# A nanobody against a Streptomyces sigma factor

The target comes from a Streptomyces RNA polymerase sigma factor, a protein that directs the polymerase to promoters.

Target sequence: MTVGPPGVGTRDGDREESDARVIERSRDEPELFAVLYDRYADTVHRYAARRLGPEAAEDLMAETFVTAFQRRHTYDLERADARPWLFGIATNLVGRHRRAEARRFRALARLPAPVEHEEAVADRAVV

Starting nanobody: QVQLVESGGGLVQAGGSLRLSCAASGSTSGFYEMGWYRQAPGKERELVAAINSDGDINYADSVKGRFTISRDNAKNTVYLQMNSLKPEDTAVYYCNFLRVRFRFRGSSFRRYWGKGTPVTVSS

Structure prediction before any mutation:
Amino acid sequence: MTVGPPGVGTRDGDREESDARVIERSRDEPELFAVLYDRYADTVHRYAARRLGPEAAEDLMAETFVTAFQRRHTYDLERADARPWLFGIATNLVGRHRRAEARRFRALARLPAPVEHEEAVADRAVV
Amino acid sequence: QVQLVESGGGLVQAGGSLRLSCAASGSTSGFYEMGWYRQAPGKERELVAAINSDGDINYADSVKGRFTISRDNAKNTVYLQMNSLKPEDTAVYYCNFLRVRFRFRGSSFRRYWGKGTPVTVSS
Repeated sequence: MTVGPPGVGTRDGDREESDARVIERSRDEPELFAVLYDRYADTVHRYAARRLGPEAAEDLMAETFVTAFQRRHTYDLERADARPWLFGIATNLVGRHRRAEARRFRALARLPAPVEHEEAVADRAVV
Repeated sequence: QVQLVESGGGLVQAGGSLRLSCAASGSTSGFYEMGWYRQAPGKERELVAAINSDGDINYADSVKGRFTISRDNAKNTVYLQMNSLKPEDTAVYYCNFLRVRFRFRGSSFRRYWGKGTPVTVSS
């Protein structure tokens, strides 16, 4: 029988649950998905900010995790790292956002200019 | 504020059927799972069936093939069709909605429960 020093055992990374394990457990305990969120929310937010600017970043990040949460039952559990999956979702949502911006731009280009000029009709009455 | 209103419980003979429904009022954004739990006298509350917003379904083994869960997102309503009822299905049935939100500063997971609807299956 041997007694090792405190802290001898598995490496730190071996004790941390893989993303796949967290996702698997979250299928039965949905609240556990928060672990995946905590790991990658900042990274996804930064990605969204770089692509869409700071105003859209939080909404894009939130939508990424909502979509991931809804699809947690179809995640490929053989993939220990969920980042490619999360960025695949985020990239698709960036594309949707950009297409929506393009539609708004085309619609605004068809509108009359905002009425910023007050009509000077009263002054033209030549008094 | 979310309020859950259950209906459809009652007394039924073994082999019979009941359909439970549960409707949510108030704000309905962020509901990603709806389901039914039950608690028999002297037992712990247990999952019966759950359905998430993309349609994935989880049934307890004891009800597979006899019970069917469905949801109507437009009405924020979940249904449980219970067929081939047995005396061991006797319990108070509780609907449960799970709300999920993700924000930059954190996530929240909140469960809302109905008051329960009694189901009695007589032999």

The site is a largely helical surface, where target Phe33, Tyr37, Ala62, Phe65, Val66 and Phe69 form a hydrophobic patch bordered by Glu31, Glu58 and Arg72. The nanobody meets it mainly through its CDR3 loop. Numbering is sequential along each chain and follows no antibody scheme.

All structures and outcomes here are computed predictions, untested by experiment. Each trial alters the template, the best design so far.

## Trial 1

The substitution is Ser107 to Met, in CDR3, where the serine rests against target Tyr37. Predicted affinity falls steeply, and the variant cannot be placed reliably on the target. A long side chain may not fit here, though there is no dependable structure to confirm this.

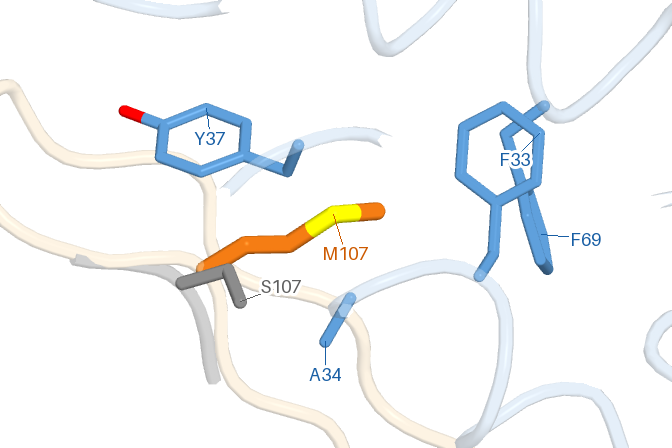
Ser107 to Met, with the old side chain gray, the new one orange, and target Phe33, Ala34, Tyr37 and Phe69 blue. The close-ups each come from a single predicted structure, whose polar contacts are dashed; the text counts only contacts that most of the models share.

## Trial 2

Asp54 to Thr in CDR2 accompanies Phe109 to Val and Arg111 to Asn in CDR3. Asp54 grazes target Gln70, Phe109 covers target Pro30, Glu31, Phe33, Ala34 and Phe69, and Arg111 forms a salt bridge with that same Glu31.

The variant is a poorer predicted binder. Thr54 and Asn111 hydrogen-bond to target Gln70 and Glu31 respectively, but Val109 reaches only Glu31. Lost hydrophobic packing is a plausible cause, although this trial cannot separate the substitutions.

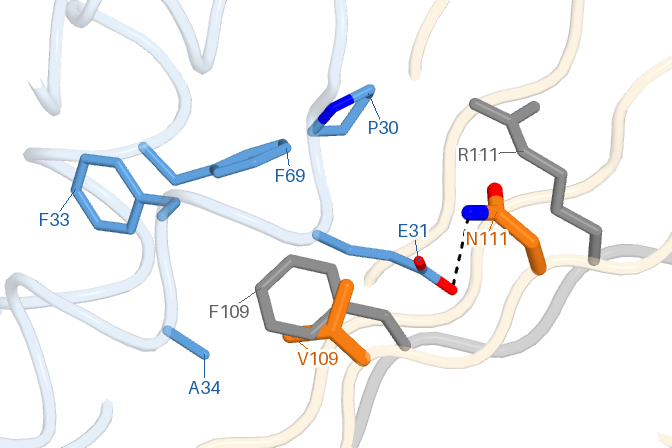
Phe109 to Val and Arg111 to Asn, beside target Pro30, Glu31, Phe33, Ala34 and Phe69.

## Trial 3

CDR3 receives Phe104 to Gln, Gly106 to Tyr and Phe109 to Lys. Phe104 meets target Glu58 through packing and a backbone hydrogen bond, Gly106 brushes target Tyr37, and Phe109 lies on the hydrophobic patch.

The predicted loss is large, and no convincing binding arrangement emerges. Burying a charged lysine among aromatic rings would be costly, but either accompanying change could contribute.

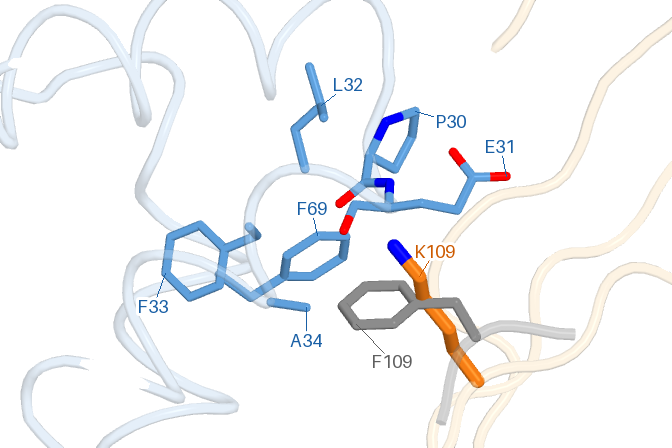
Phe109 to Lys, overlaid on the template's pose near target Pro30, Glu31, Phe33, Ala34 and Phe69.

## Trial 4

Arg111 to Asn is now made alone, removing the salt bridge to target Glu31. This design is predicted to bind more tightly and becomes the template.

Asn111 hydrogen-bonds to the same glutamate. A short, neutral side chain may cost less to immobilize and desolvate than arginine. The result also suggests that the loss in trial 2 arises from its other substitutions.

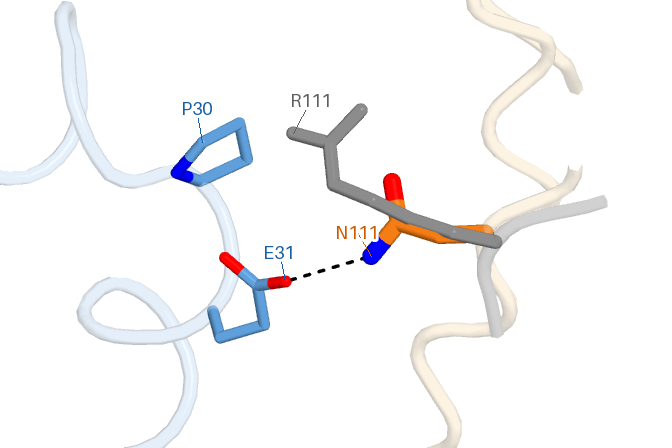
Arg111 to Asn, next to target Pro30 and Glu31.

## Trial 5

Phe109 to Ile puts a branched aliphatic group in place of the ring that spans target Pro30, Glu31, Phe33, Ala34 and Phe69. The change is expected to hurt. Isoleucine keeps all these partners except Phe69, which suggests that reach and shape matter as well as hydrophobicity.

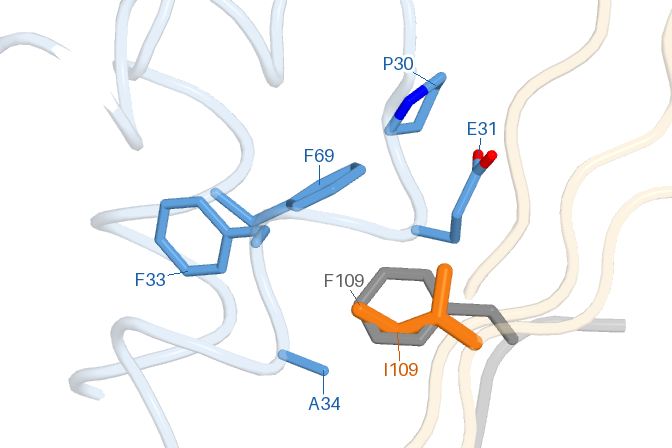
Phe109 to Ile, among target Pro30, Glu31, Phe33, Ala34 and Phe69.

## Trial 6

Asn58 to Tyr in CDR2 joins Leu98 to Ile and Phe109 to Leu in CDR3. Asn58 touches and hydrogen-bonds to target His73, Leu98 contacts target Pro30, and Phe109 stretches from that proline to target Phe69.

Predicted affinity is about the same, so the template stays. Tyr58 rests on His73, Ile98 reaches both Pro30 and Phe69, and Leu109 retains target Glu31, Ala34 and Phe69. The binder's framework residues Tyr37 and Leu47 gain contacts around target Arg27 and Asp28, while binder Phe102 loses Phe69. These gains and losses may cancel.

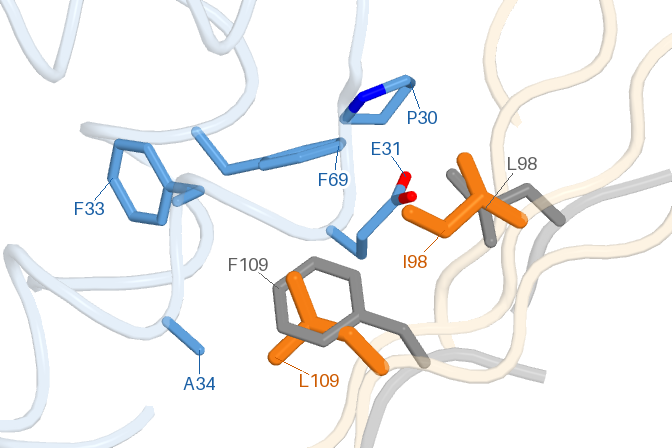
Phe109 to Leu and Leu98 to Ile, with target Pro30, Glu31, Phe33, Ala34 and Phe69.

## Trial 7

The substitutions are Asn58 to Gln and, in CDR3, Val100 to Gly and Arg103 to Met. Asn58 hydrogen-bonds to target His73, Val100 leans on target Phe69, and Arg103 makes a backbone hydrogen bond to target Tyr37.

The variant is predicted to bind far more weakly. Gln58 and Met103 lose those hydrogen bonds, Gly100 has no lasting contact, and binder Phe109 leaves target Pro30 and Phe33. Although binder Gly106 gains a backbone bond to Tyr37, the changes together seem to loosen CDR3 from the patch.

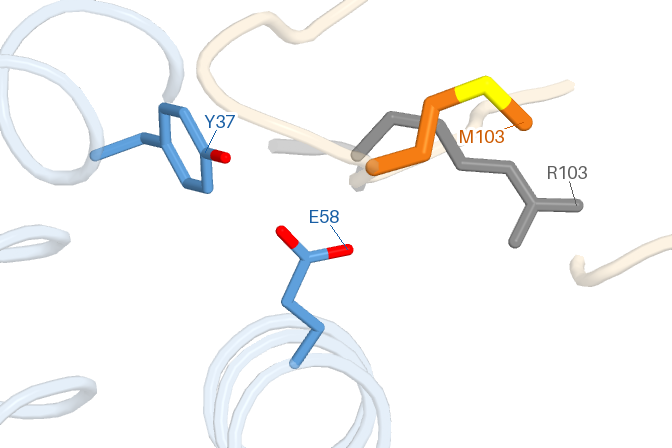
Arg103 to Met, near target Tyr37 and Glu58.

## Trial 8

Asp56 to Gly removes a CDR2 side chain that only skims target Gln70. The result is a predicted gain, and the glycine is carried forward.

Gly56 itself makes only glancing contact with target Gln70 and His73. Elsewhere, binder Leu47 settles against target Asp28, and binder Asn58 hydrogen-bonds to the backbone of target Arg27. The benefit is probably indirect: removing a charge or freeing the backbone may let nearby residues sit better.

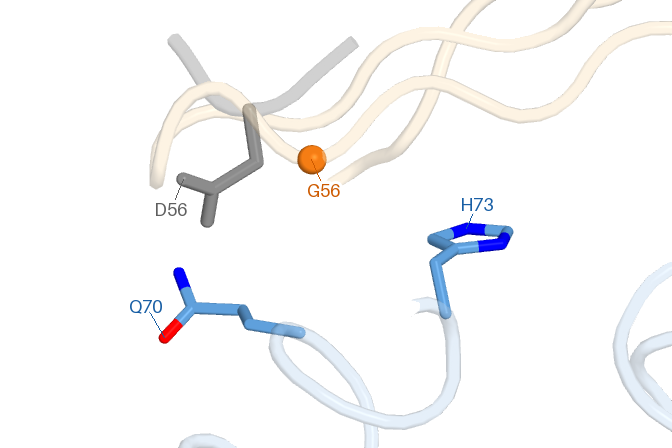
Asp56 to Gly, beside target Gln70 and His73.

## Trial 9

Asn58 to Thr alters a residue that now hydrogen-bonds to target Asp28 and the Arg27 backbone while touching His73. Predicted affinity falls.

Thr58 contacts and hydrogen-bonds to His73, but both earlier bonds disappear, as does the packing of binder Leu47 against Asp28. Threonine's hydroxyl apparently cannot replace the longer amide, with its separate donor and acceptor groups.

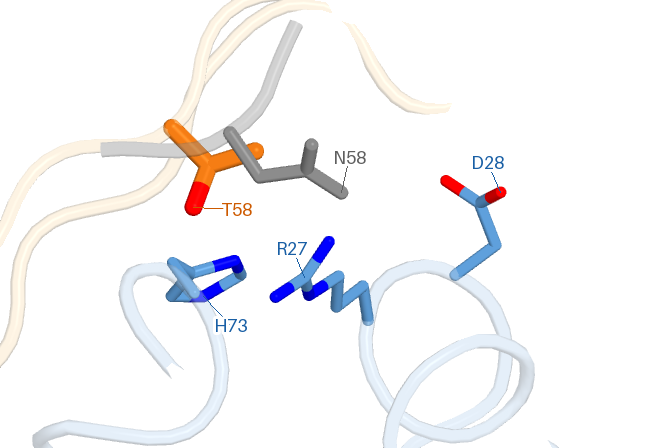
Asn58 to Thr, with target Arg27, Asp28 and His73.

## Trial 10

Glu33 to Leu in CDR1 is combined with Asn58 to Gln and Phe104 to Gly. Binder Glu33 forms a salt bridge with target Arg72 and a hydrogen bond with His73. Asn58 links target Arg27, Asp28 and His73, and Phe104 lies against target Glu58.

This is a far poorer predicted binder, and it docks differently. Leu33 meets target Val66 and Gln70, Gln58 also moves to Gln70, and Gly104 has no stable partner. Losing several polar anchors together may explain the rearrangement.

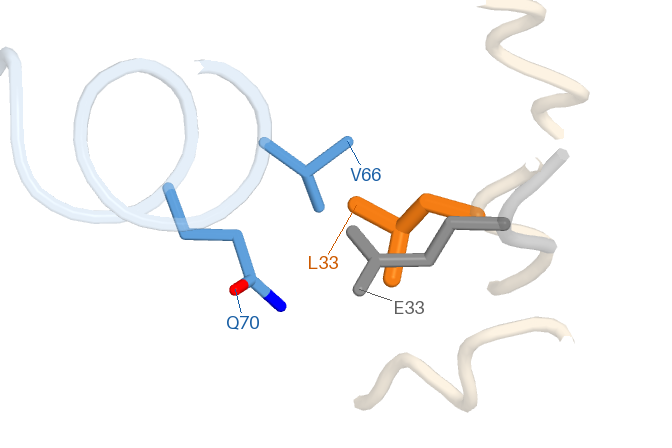
Glu33 to Leu near target Val66 and Gln70, with the template overlaid on the new pose.

## Trial 11

Phe104 to Leu replaces the ring lying against target Glu58. Predicted binding is essentially unchanged, and the template is kept. Leu104 preserves the packing and backbone hydrogen bond with Glu58 and adds contacts with target His45 and Met61. The ring therefore seems dispensable, and extra contacts need not bring a benefit.

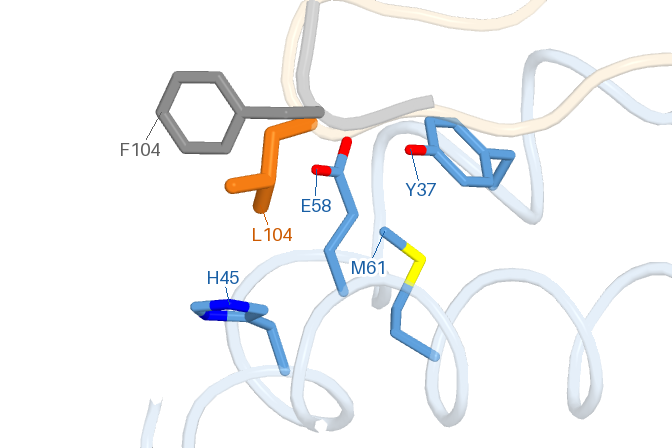
Phe104 to Leu, among target Tyr37, His45, Glu58 and Met61.

## Trial 12

This trial combines Asp54 to Tyr, Phe102 to Trp and Phe104 to Trp. Asp54 now touches target Gln70 and forms a salt bridge with Arg71. In CDR3, Phe102 nestles among target Phe33, Tyr37, Ala62, Phe65, Val66 and Phe69, while Phe104 meets Glu58.

A large predicted loss follows. Trp102 keeps the same partners, Trp104 adds target Asp42 and His45, and Tyr54 trades the salt bridge for contact with Val66. The binder shifts, and its Leu47, Asn52 and Asn58 lose interactions. The combined bulk may displace the rim of the interface.

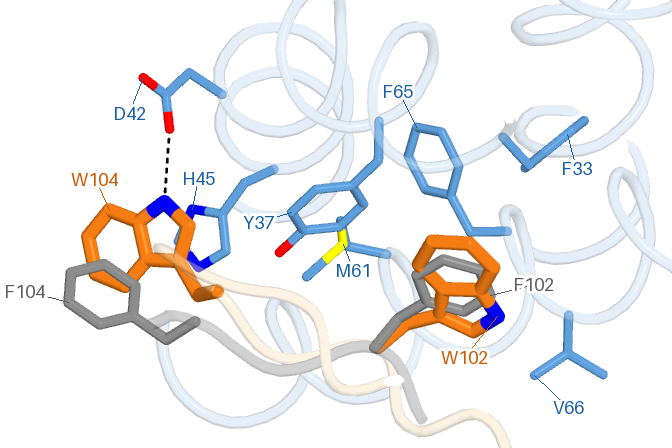
Phe102 to Trp and Phe104 to Trp, with target Phe33, Tyr37, Asp42, His45, Met61, Phe65 and Val66.

## Trial 13

Phe102 to Thr introduces a small polar residue where the ring contacts target Phe33, Tyr37, Phe65 and their neighbors. Predicted affinity drops sharply, leaving no trustworthy model of the complex. Because the substitution stands alone, it points to Phe102 as a hydrophobic anchor whose space threonine probably cannot fill.

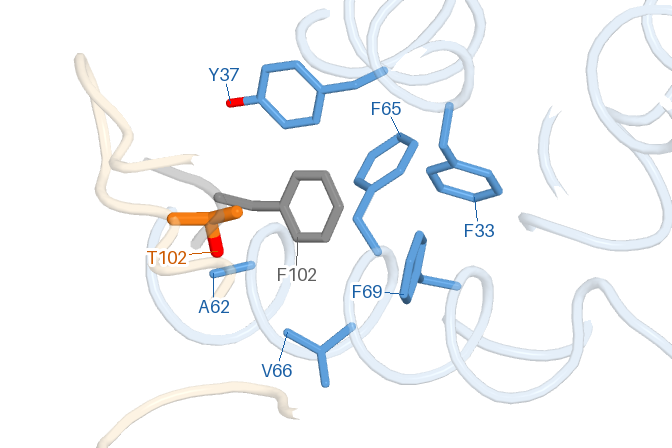
Phe102 to Thr, overlaid on the template's pose among target Phe33, Tyr37, Ala62, Phe65, Val66 and Phe69.

## Trial 14

Phe31 to Ser in CDR1 comes with Asp54 to Arg and Phe109 to Ser. Binder Phe31 contacts target Val66, Phe69 and Gln70, Asp54 pairs with target Arg71, and Phe109 covers the surface around target Phe33.

The set is expected to hurt badly, and the binder's placement becomes uncertain. Removing two rings and putting a positive charge near Arg71 could both contribute.

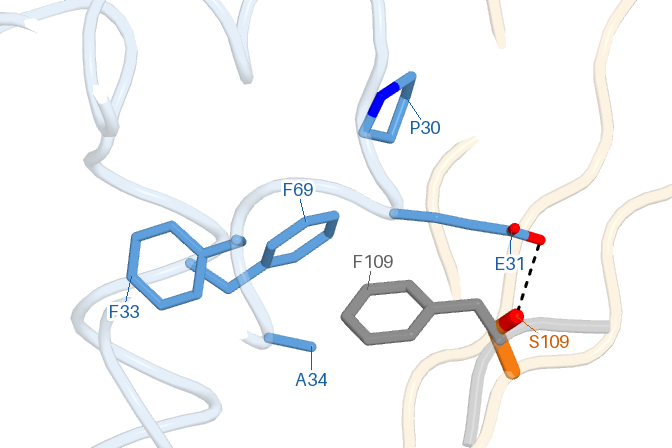
Phe109 to Ser, beside target Pro30, Glu31, Phe33, Ala34 and Phe69.

## Trial 15

Phe31 to Ala and Tyr32 to His in CDR1 accompany Phe104 to Pro. Binder Phe31 lies against target Val66, Phe69 and Gln70, Tyr32 has no persistent target contact, and Phe104 engages target Glu58.

Predicted affinity rises, and all three substitutions enter the template. Ala31 keeps only Val66, His32 brushes Gln70, and Pro104 touches Glu58 without the backbone bond. Binder Asn111 regains a hydrogen bond to target Glu31 that had lapsed, while binder Phe102 loses target Ala62. These contacts do not readily explain the gain. Proline may stiffen CDR3 favorably, but no single substitution can be credited.

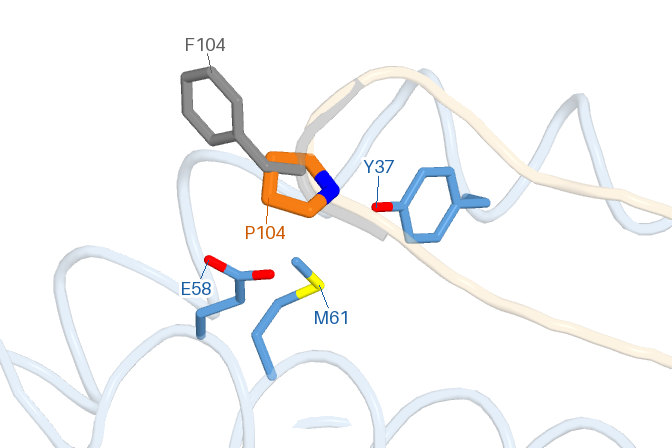
Phe104 to Pro, near target Tyr37, Glu58 and Met61.

## The resulting design

The best design overall is that of trial 15, a far better predicted binder than the start, with a confidently modelled interface. It carries Phe31 to Ala, Tyr32 to His, Asp56 to Gly, Phe104 to Pro and Arg111 to Asn.

Final sequence: QVQLVESGGGLVQAGGSLRLSCAASGSTSGAHEMGWYRQAPGKERELVAAINSDGGINYADSVKGRFTISRDNAKNTVYLQMNSLKPEDTAVYYCNFLRVRFRPRGSSFRNYWGKGTPVTVSS

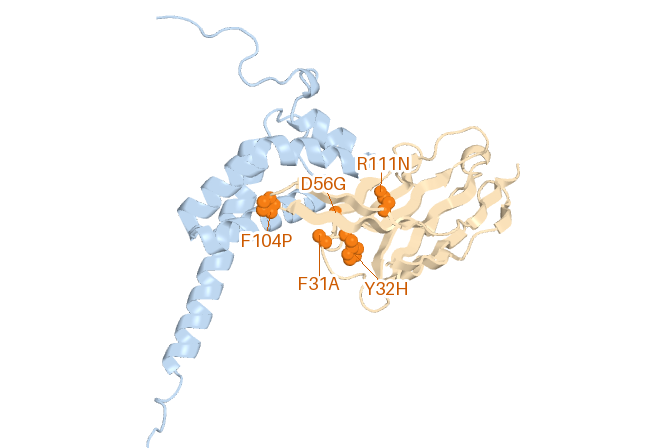
The whole final complex, with the target pale blue, the binder pale orange and side chains that differ from the start as orange spheres.

## What this target wants from a binder

The predictions favor phenylalanines at binder positions 102 and 109 on the hydrophobic patch, supported by Leu98 and Val100. All four touch target Phe69. Leucine at 109 is tolerated in one combination, whereas isoleucine alone is a predicted loss.

Around this core, the favored design has matched polar partners: binder Glu33 and Asp54 opposite target Arg72 and Arg71, Asn58 bridging target Arg27 and Asp28, and Asn111 at target Glu31. Glycine is preferred to aspartate at binder position 56, and serine to methionine at 107. Position 104 is more permissive, accepting leucine or, alongside the CDR1 changes, proline.

The predictions disfavor small or polar replacements for the two anchoring rings, several bulky additions at once, and combinations that strip away the rim's salt bridges to the target arginines.